# Nanobody variants against a Flammeovirga DUF4296 domain-containing protein

An aspartate on a helix of the target, a DUF4296 domain-containing protein from Flammeovirga, meets a serine, an arginine and a lysine of the starting nanobody. Every structure and binding outcome described here is a computational prediction rather than a measurement.

Target sequence: MKRILNVLALGLILVSCAPKQQAEAPADLLSKDIVINVLIDLYKAEATVSTQHLPKDEAMNAYIALQDNIYTKNNVDSAAFNKSYNFYLKNRVEEAAEIQKTVVERLKEEKEELSKNQTNNGLIEE

Starting nanobody: QLQLVESGGGLVQAGGSLRLSCTASGSNYVMGWFRQGPGKEREFVAVISGGGRKRYYVDSVKGRFTISRDNAKNTLYLQMNSLKSEDTAVYYCAAWDLESDDAYLYWGKGTRVTVSS

Folding the sequences together gives this model.
């Protein structure tokens, strides 16, 4: 929940920029859908690592392995993702807000689904 | 949903070697090994990415343990060399499935490794 709110607040901070919405997109710009899917997976990865209460370095190593899998699954590399996400944040304020809103909404839905399924299955949080 | 089955644990003298295996019911997960020694909390041992390109270890096992995988067999390995008494633990296989609607992190039931001095 806290991370979702921080993501939303970050998008709002960028609204104050000059009108650069007409800046030309790089030819290799990743679509909003790809950026959204990667972001959702990155937040889920961070959440699942944090629940393991690992020392800081071990948590980072687990998270990096998950990041690699996320990028591979989406057929992107980290540089292309970071470049594209930063482009939206800096130059496409309305699209960046849509990305953040979609990410928050999907994460809420997935959290609710997990809670329902864990209650139905009697699972213990790890 | 995701099933993880460990094998390869046993009793070994200090300085010896063991190879642990973990078979998953699916493919290409980020997988890892954790362990829990007597009276201790579960601790991280090693993690490997789905394609096998990224491998990370806790400092206490670096140079002695090797994590690897065979994706054709959906199997994760931990080669443990130069075993010490402090390596005595139940070793758990773990796998992350971020596409799951049930749980994002799955655990095996564990395999016991005992290192005698």
């Amino acid at each position: 929940m806290k991370r979702i709110l921080n993501v939303l607040a970050l998008g709002l901070i960028l609204v104050s920029c000059a009108p650069k919405q007409q800046a030309e997109a790089p030819a290799d710009l990743l679509s909003k859908d790809i950026v959204i899917n990667v972001l959702i997976d990155l937040y889920k990865a961070e959440a699942t690592v944090s629940t393991q209460h690992l020392p800081k370095d071990e948590a980072m190593n687990a998270y990096i392995a998950l990041q690699d899998n996320i990028y591979t699954k989406n057929n992107v590399d980290s540089a292309a993702f970071n470049k594209s996400y930063n482009f939206y944040l800096k130059n496409r304020v309305e699209e960046a807000a849509e990305i953040q809103k979609t990410v928050v909404e999907r994460l809420k839905e997935e959290k609710e689904e997990l809670s329902k399924n864990q209650t139905n299955n009697g699972l213990i949080e790890e | 949903q995701l099933q993880l089955v460990e094998s390869g644990g046993g009793l070994v003298q200090a300085g010896g070697s063991l190879r642990l295996s973990c078979t998953a019911s699916g493919s290409n997960y980020v997988m890892g090994w954790f362990r829990q020694g007597p009276g201790k909390e579960r601790e991280f041992v090693a993690v490997i990415s789905g394609g096998g390109r990224k491998r990370y270890y806790v400092d206490s096992v670096k140079g002695r343990f090797t994590i690897s995988r065979d994706n054709a067999k959906n199997t994760l390995y931990l080669q443990m060399n130069s075993l010490k008494s402090e390596d005595t633990a139940v070793y758990y296989c773990a796998a992350w499935d971020l596409e799951s609607d049930d749980a994002y992190l799955y655990w095996g039931k564990g395999t016991r490794v005992t290192v005698s001095s």

Numbering is sequential along each chain and follows no antibody scheme. The aspartate is target D68, and all edits are to the binder.

1. G51S adds a small hydroxyl side chain to a glycine that grazes target N69. The G51S variant is predicted to gain affinity, and the edit is carried forward. The serine only brushes target D68 and N69, so the contacts do not explain the gain.

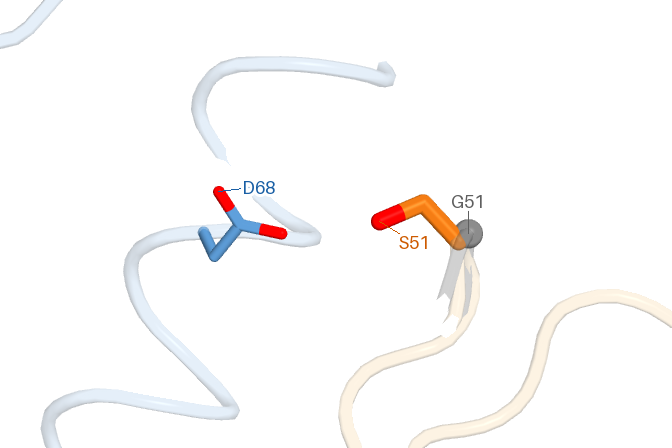
G51S beside target D68, with the old side chain gray, the new one orange and target residues blue. Only one of the repeated predictions is pictured each time, with dashes for its possible hydrogen bonds; only those that persist from model to model count as bonds in the text.

2. Y56L replaces a tyrosine lying against target N61 and I64. The predicted effect on binding is strongly negative, and the tyrosine stays. The variant cannot be placed reliably on the target. Leucine may lack the reach and polar tip that this partly polar patch favors.

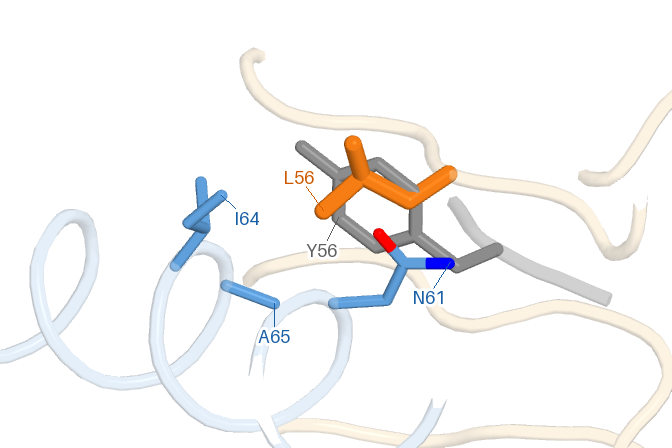
Y56L with target N61, I64 and A65.

3. G50Y and L105T change a glycine with a backbone hydrogen bond to target N69 and a leucine resting on target Q52. The short version: likely much worse binding, so neither is kept. No dependable binding mode emerges. Tyrosine could crowd the helix, but either edit may be responsible.

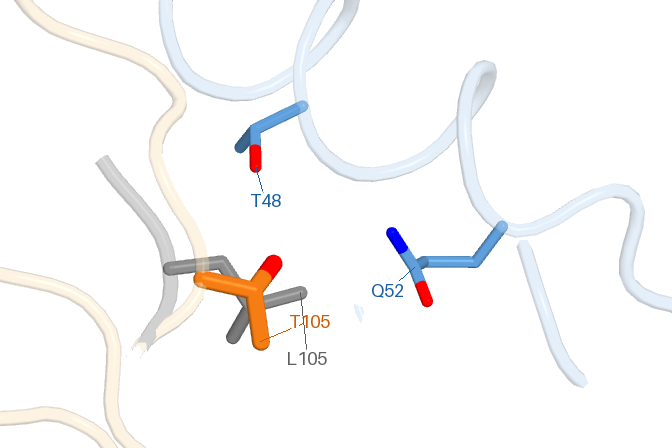
L105T with target T48 and Q52.

4. Y104R replaces a tyrosine that contacts target K44 and L114 and hydrogen-bonds to target E110. Y104R on the target: probable severe impairment, and it is dropped. The modelled complex is too uncertain to interpret. Losing the aromatic ring, or bringing positive charge near target K44, may be the cost.

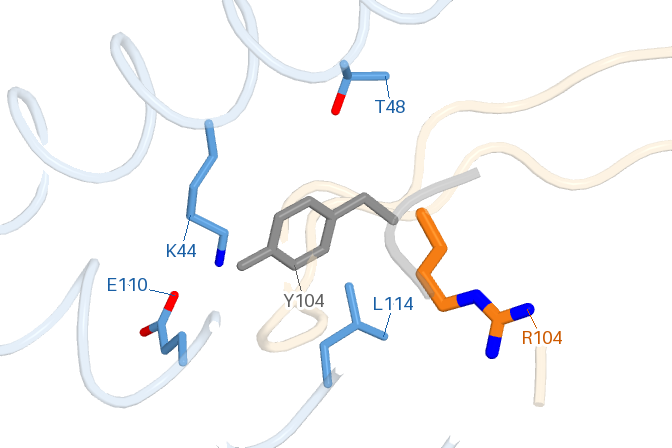
Y104R with target K44, T48, E110 and L114.

5. D102E lengthens an aspartate hydrogen-bonded to target N121, while Y104W enlarges the ring beside target K44, E110 and L114. The variant is predicted to gain affinity and becomes the best design so far. The nanobody shifts: its W104 hydrogen-bonds to target E58, and its E102 skims target T48 and Q52. Binder F34 now meets target E58, binder V47 moves from target A65 to N61, and binder S51 hydrogen-bonds to target D68. Hydrogen bonds from binder W96 and L98 to target T48 and K44 are lost. An indole NH suits a carboxylate, but this trial cannot separate the edits.

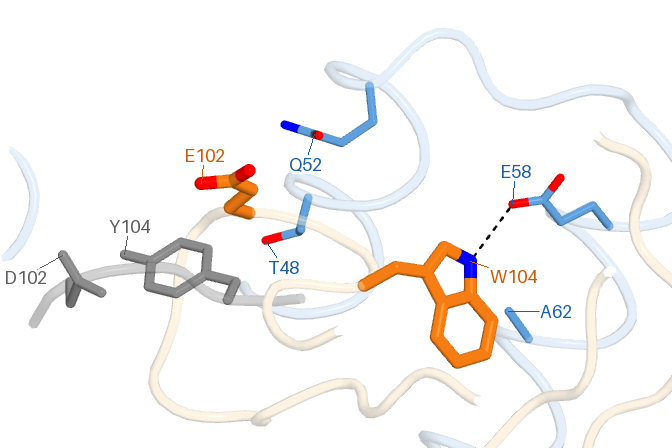
Y104W and D102E with target T48, Q52, E58 and A62, the old binder overlaid on the new pose.

6. G50H and A103S alter residues with backbone hydrogen bonds to target N69 and Q52, respectively; the alanine also nestles against target Q52 and L54. The expected effect on binding is strongly negative, and both are discarded. No trustworthy pose results. Bulk at binder position 50 is a suspect, as in trial 3, though neither trial isolates it.

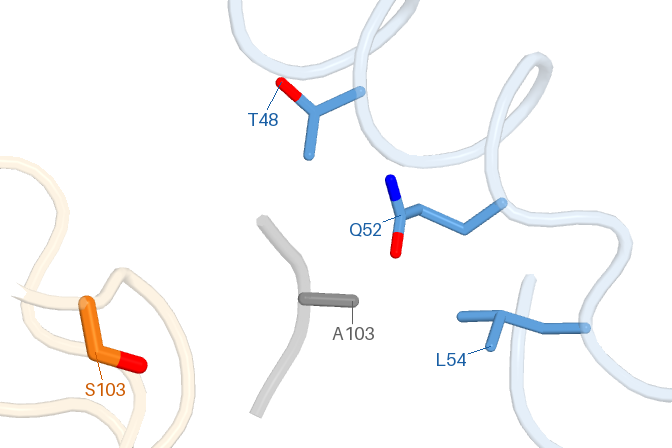
A103S with target T48, Q52 and L54.

7. A103G removes the methyl group from that alanine beside target Q52 and L54. The short version: likely worse binding, so alanine stays. Glycine loses the hydrogen bond and only grazes target T48 and Q52, although binder W96 gains contact with the latter. Lost packing or a looser loop may account for the decline.

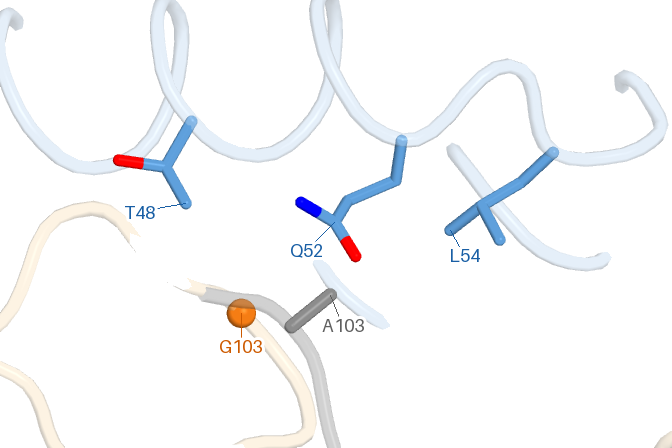
A103G with target T48, Q52 and L54.

8. E102G removes a side chain in light contact with target T48 and Q52. E102G on the target: a probable wash, and it is not adopted. The nanobody shifts, leaving the glycine at the fringe of target L114, N117 and Q118. Binder V47, W96 and L98 regain the contacts lost in trial 5, while packing by binder F34 on target E58, V47 on target N61 and S49 on target A65 disappears. These exchanges may cancel out.

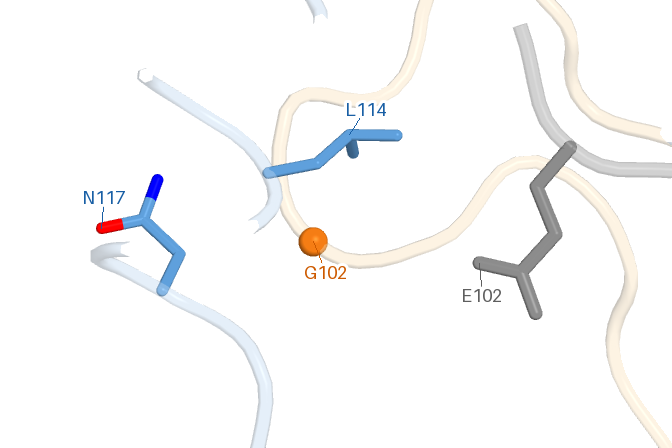
E102G with target L114 and N117, the old binder overlaid on the new pose.

9. Y56R replaces the tyrosine against target N61 and I64 with a flexible, charged residue. The variant is predicted to gain affinity and becomes the best design so far. Arginine keeps both contacts and adds a hydrogen bond to target N61, while binder V47 and K54 pick up target A62 and I64, respectively. Unlike leucine, it offers a long packing surface with a polar end, which plausibly suits this patch.

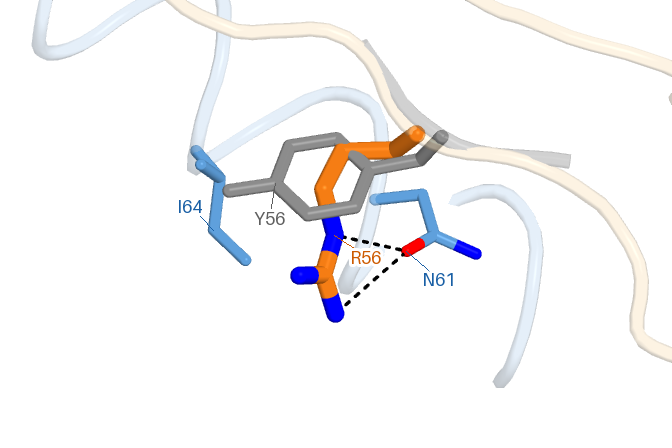
Y56R with target N61 and I64.

10. S49V replaces a serine that touches target A65 and hydrogen-bonds to target D68, and W96V shrinks a tryptophan spanning target T48, V49, L54, A62 and L66. The computed effect on binding is strongly negative, and neither is retained. The nanobody's placement becomes uncertain. Valine supplies neither a hydroxyl nor a broad ring, and either loss could matter.

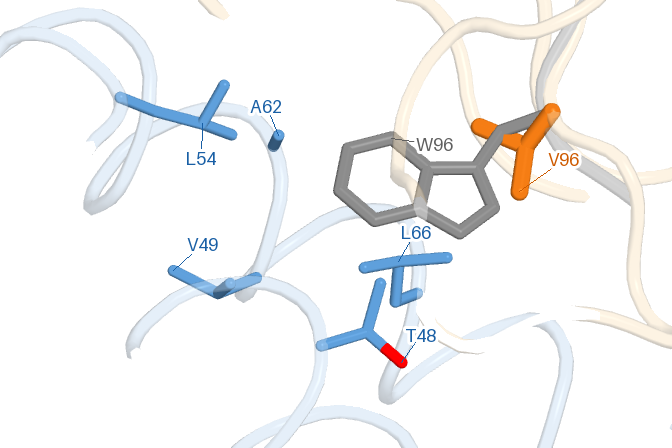
W96V with target T48, V49, L54, A62 and L66.

11. V47Y enlarges a valine seated against target N61, A62 and A65. The short version: likely far weaker binding, so valine stays. No convincing complex is predicted. The target's small alanines let the binder approach closely, probably leaving too little room for tyrosine.

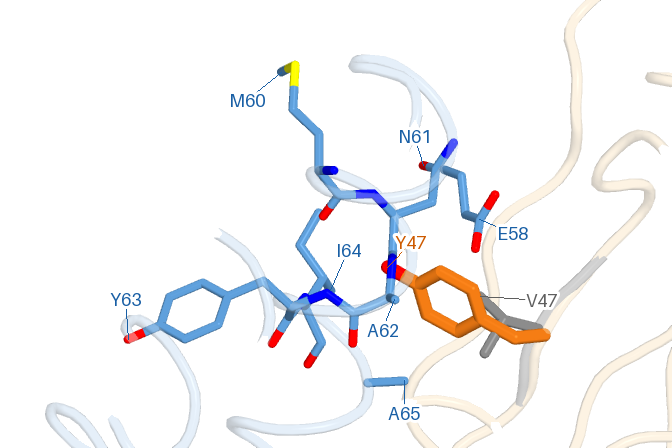
V47Y with target residues including E58, N61, A62 and A65.

12. S49Y and R56V replace the serine at target A65 and D68 and the arginine at target N61 and I64. The pair on the target: probable severe impairment, and both are rejected. The prediction settles on no clear arrangement. Crowding at binder position 49 or lost reach at 56 could contribute, and both edits remove a side chain that makes a hydrogen bond.

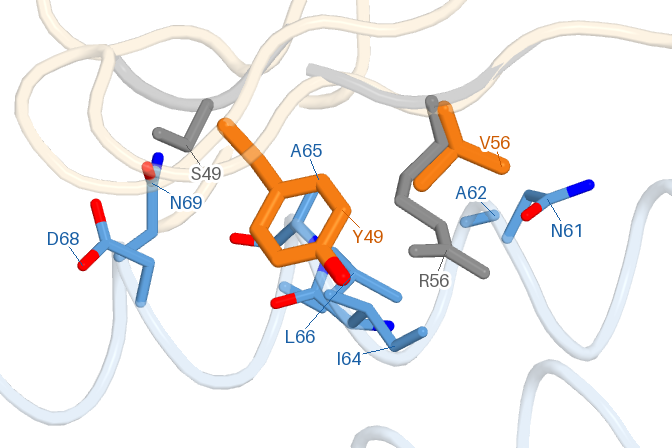
S49Y and R56V with target residues including N61, I64, A65 and D68.

13. V30Y puts a ring in place of a valine tucked against target A65, L66 and N69. The variant is predicted to lose much affinity and is set aside. Its contacts cannot be read with confidence. Tyrosine is probably too large to sit this close to the helix.

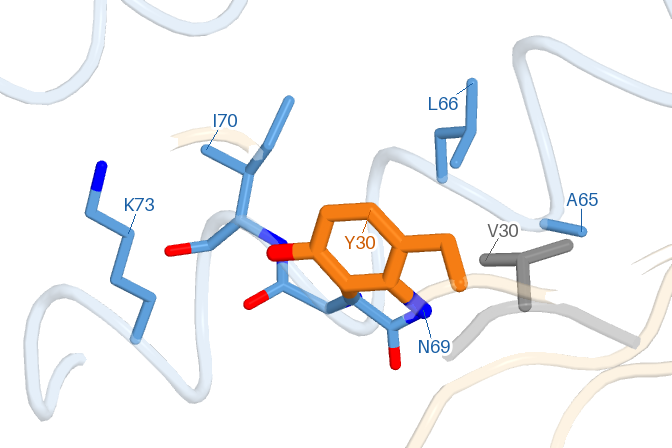
V30Y with target A65, L66, N69, I70 and K73.

14. E102D shortens the glutamate skimming target T48 and Q52 back to aspartate. The predicted effect on binding is neutral, and glutamate stays. Aspartate makes the same faint contacts. Together with trial 8, this suggests that Y104W supplies the gain in trial 5.

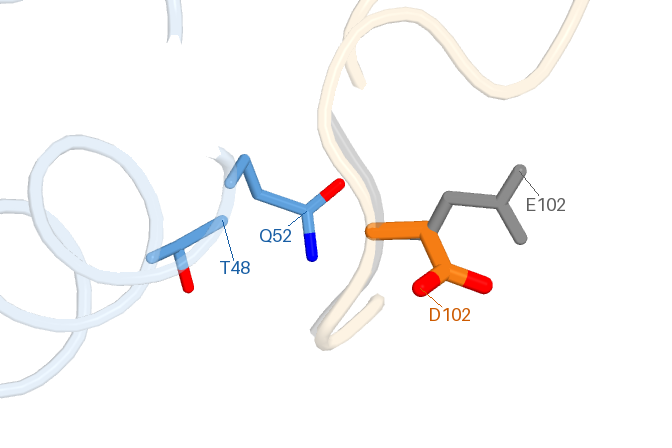
E102D with target T48 and Q52.

15. A103G, now alongside binder R56, trims the alanine that touches target L54 and makes a backbone hydrogen bond to target Q52. The short version: likely no change in binding, so alanine stays. Glycine again only grazes target T48 and Q52, and binder V47 loses target A62. The contacts do not explain why this edit costs less here than in trial 7.

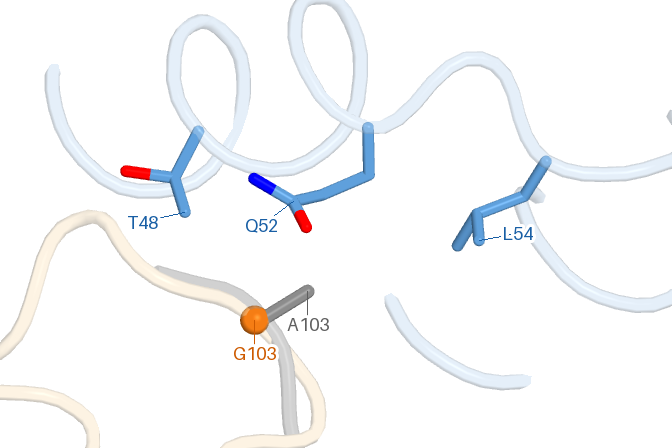
A103G with target T48, Q52 and L54.

The best design overall comes from trial 9 and carries G51S, Y56R, D102E and Y104W. Its interface is confidently modelled, and it is predicted to bind far better than the start.

Final nanobody: QLQLVESGGGLVQAGGSLRLSCTASGSNYVMGWFRQGPGKEREFVAVISGSGRKRRYVDSVKGRFTISRDNAKNTLYLQMNSLKSEDTAVYYCAAWDLESDEAWLYWGKGTRVTVSS

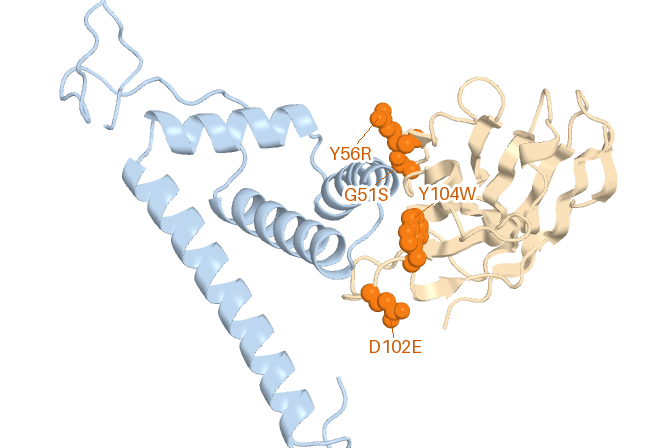
The final complex, with the target pale blue, the binder pale orange and side chains that differ from the start as orange spheres.

The predictions favor a binder that fits closely along the target helix from E58 to K73. Compact binder residues V30 and V47 sit around target A65, while binder S49, S51 and R53 give target D68 hydrogen bonds and a salt bridge. Binder N28 and G50 make backbone hydrogen bonds to target N69, binder E99 pairs with target K73, and binder W96 covers a broad, mostly hydrophobic patch, though none of these is tested alone. Binder position 56 favors a long side chain with a polar tip, arginine best among those tried. Position 104 appears to favor an aromatic hydrogen-bond donor, with tryptophan reaching target E58.

On the binder, position 102 is tolerant, and alanine is safer than glycine at 103. The predictions argue against tyrosine at 30 or 47, leucine at 56 and arginine at 104. From paired edits only, they also caution against enlarging 49 or 50 and against shrinking 96.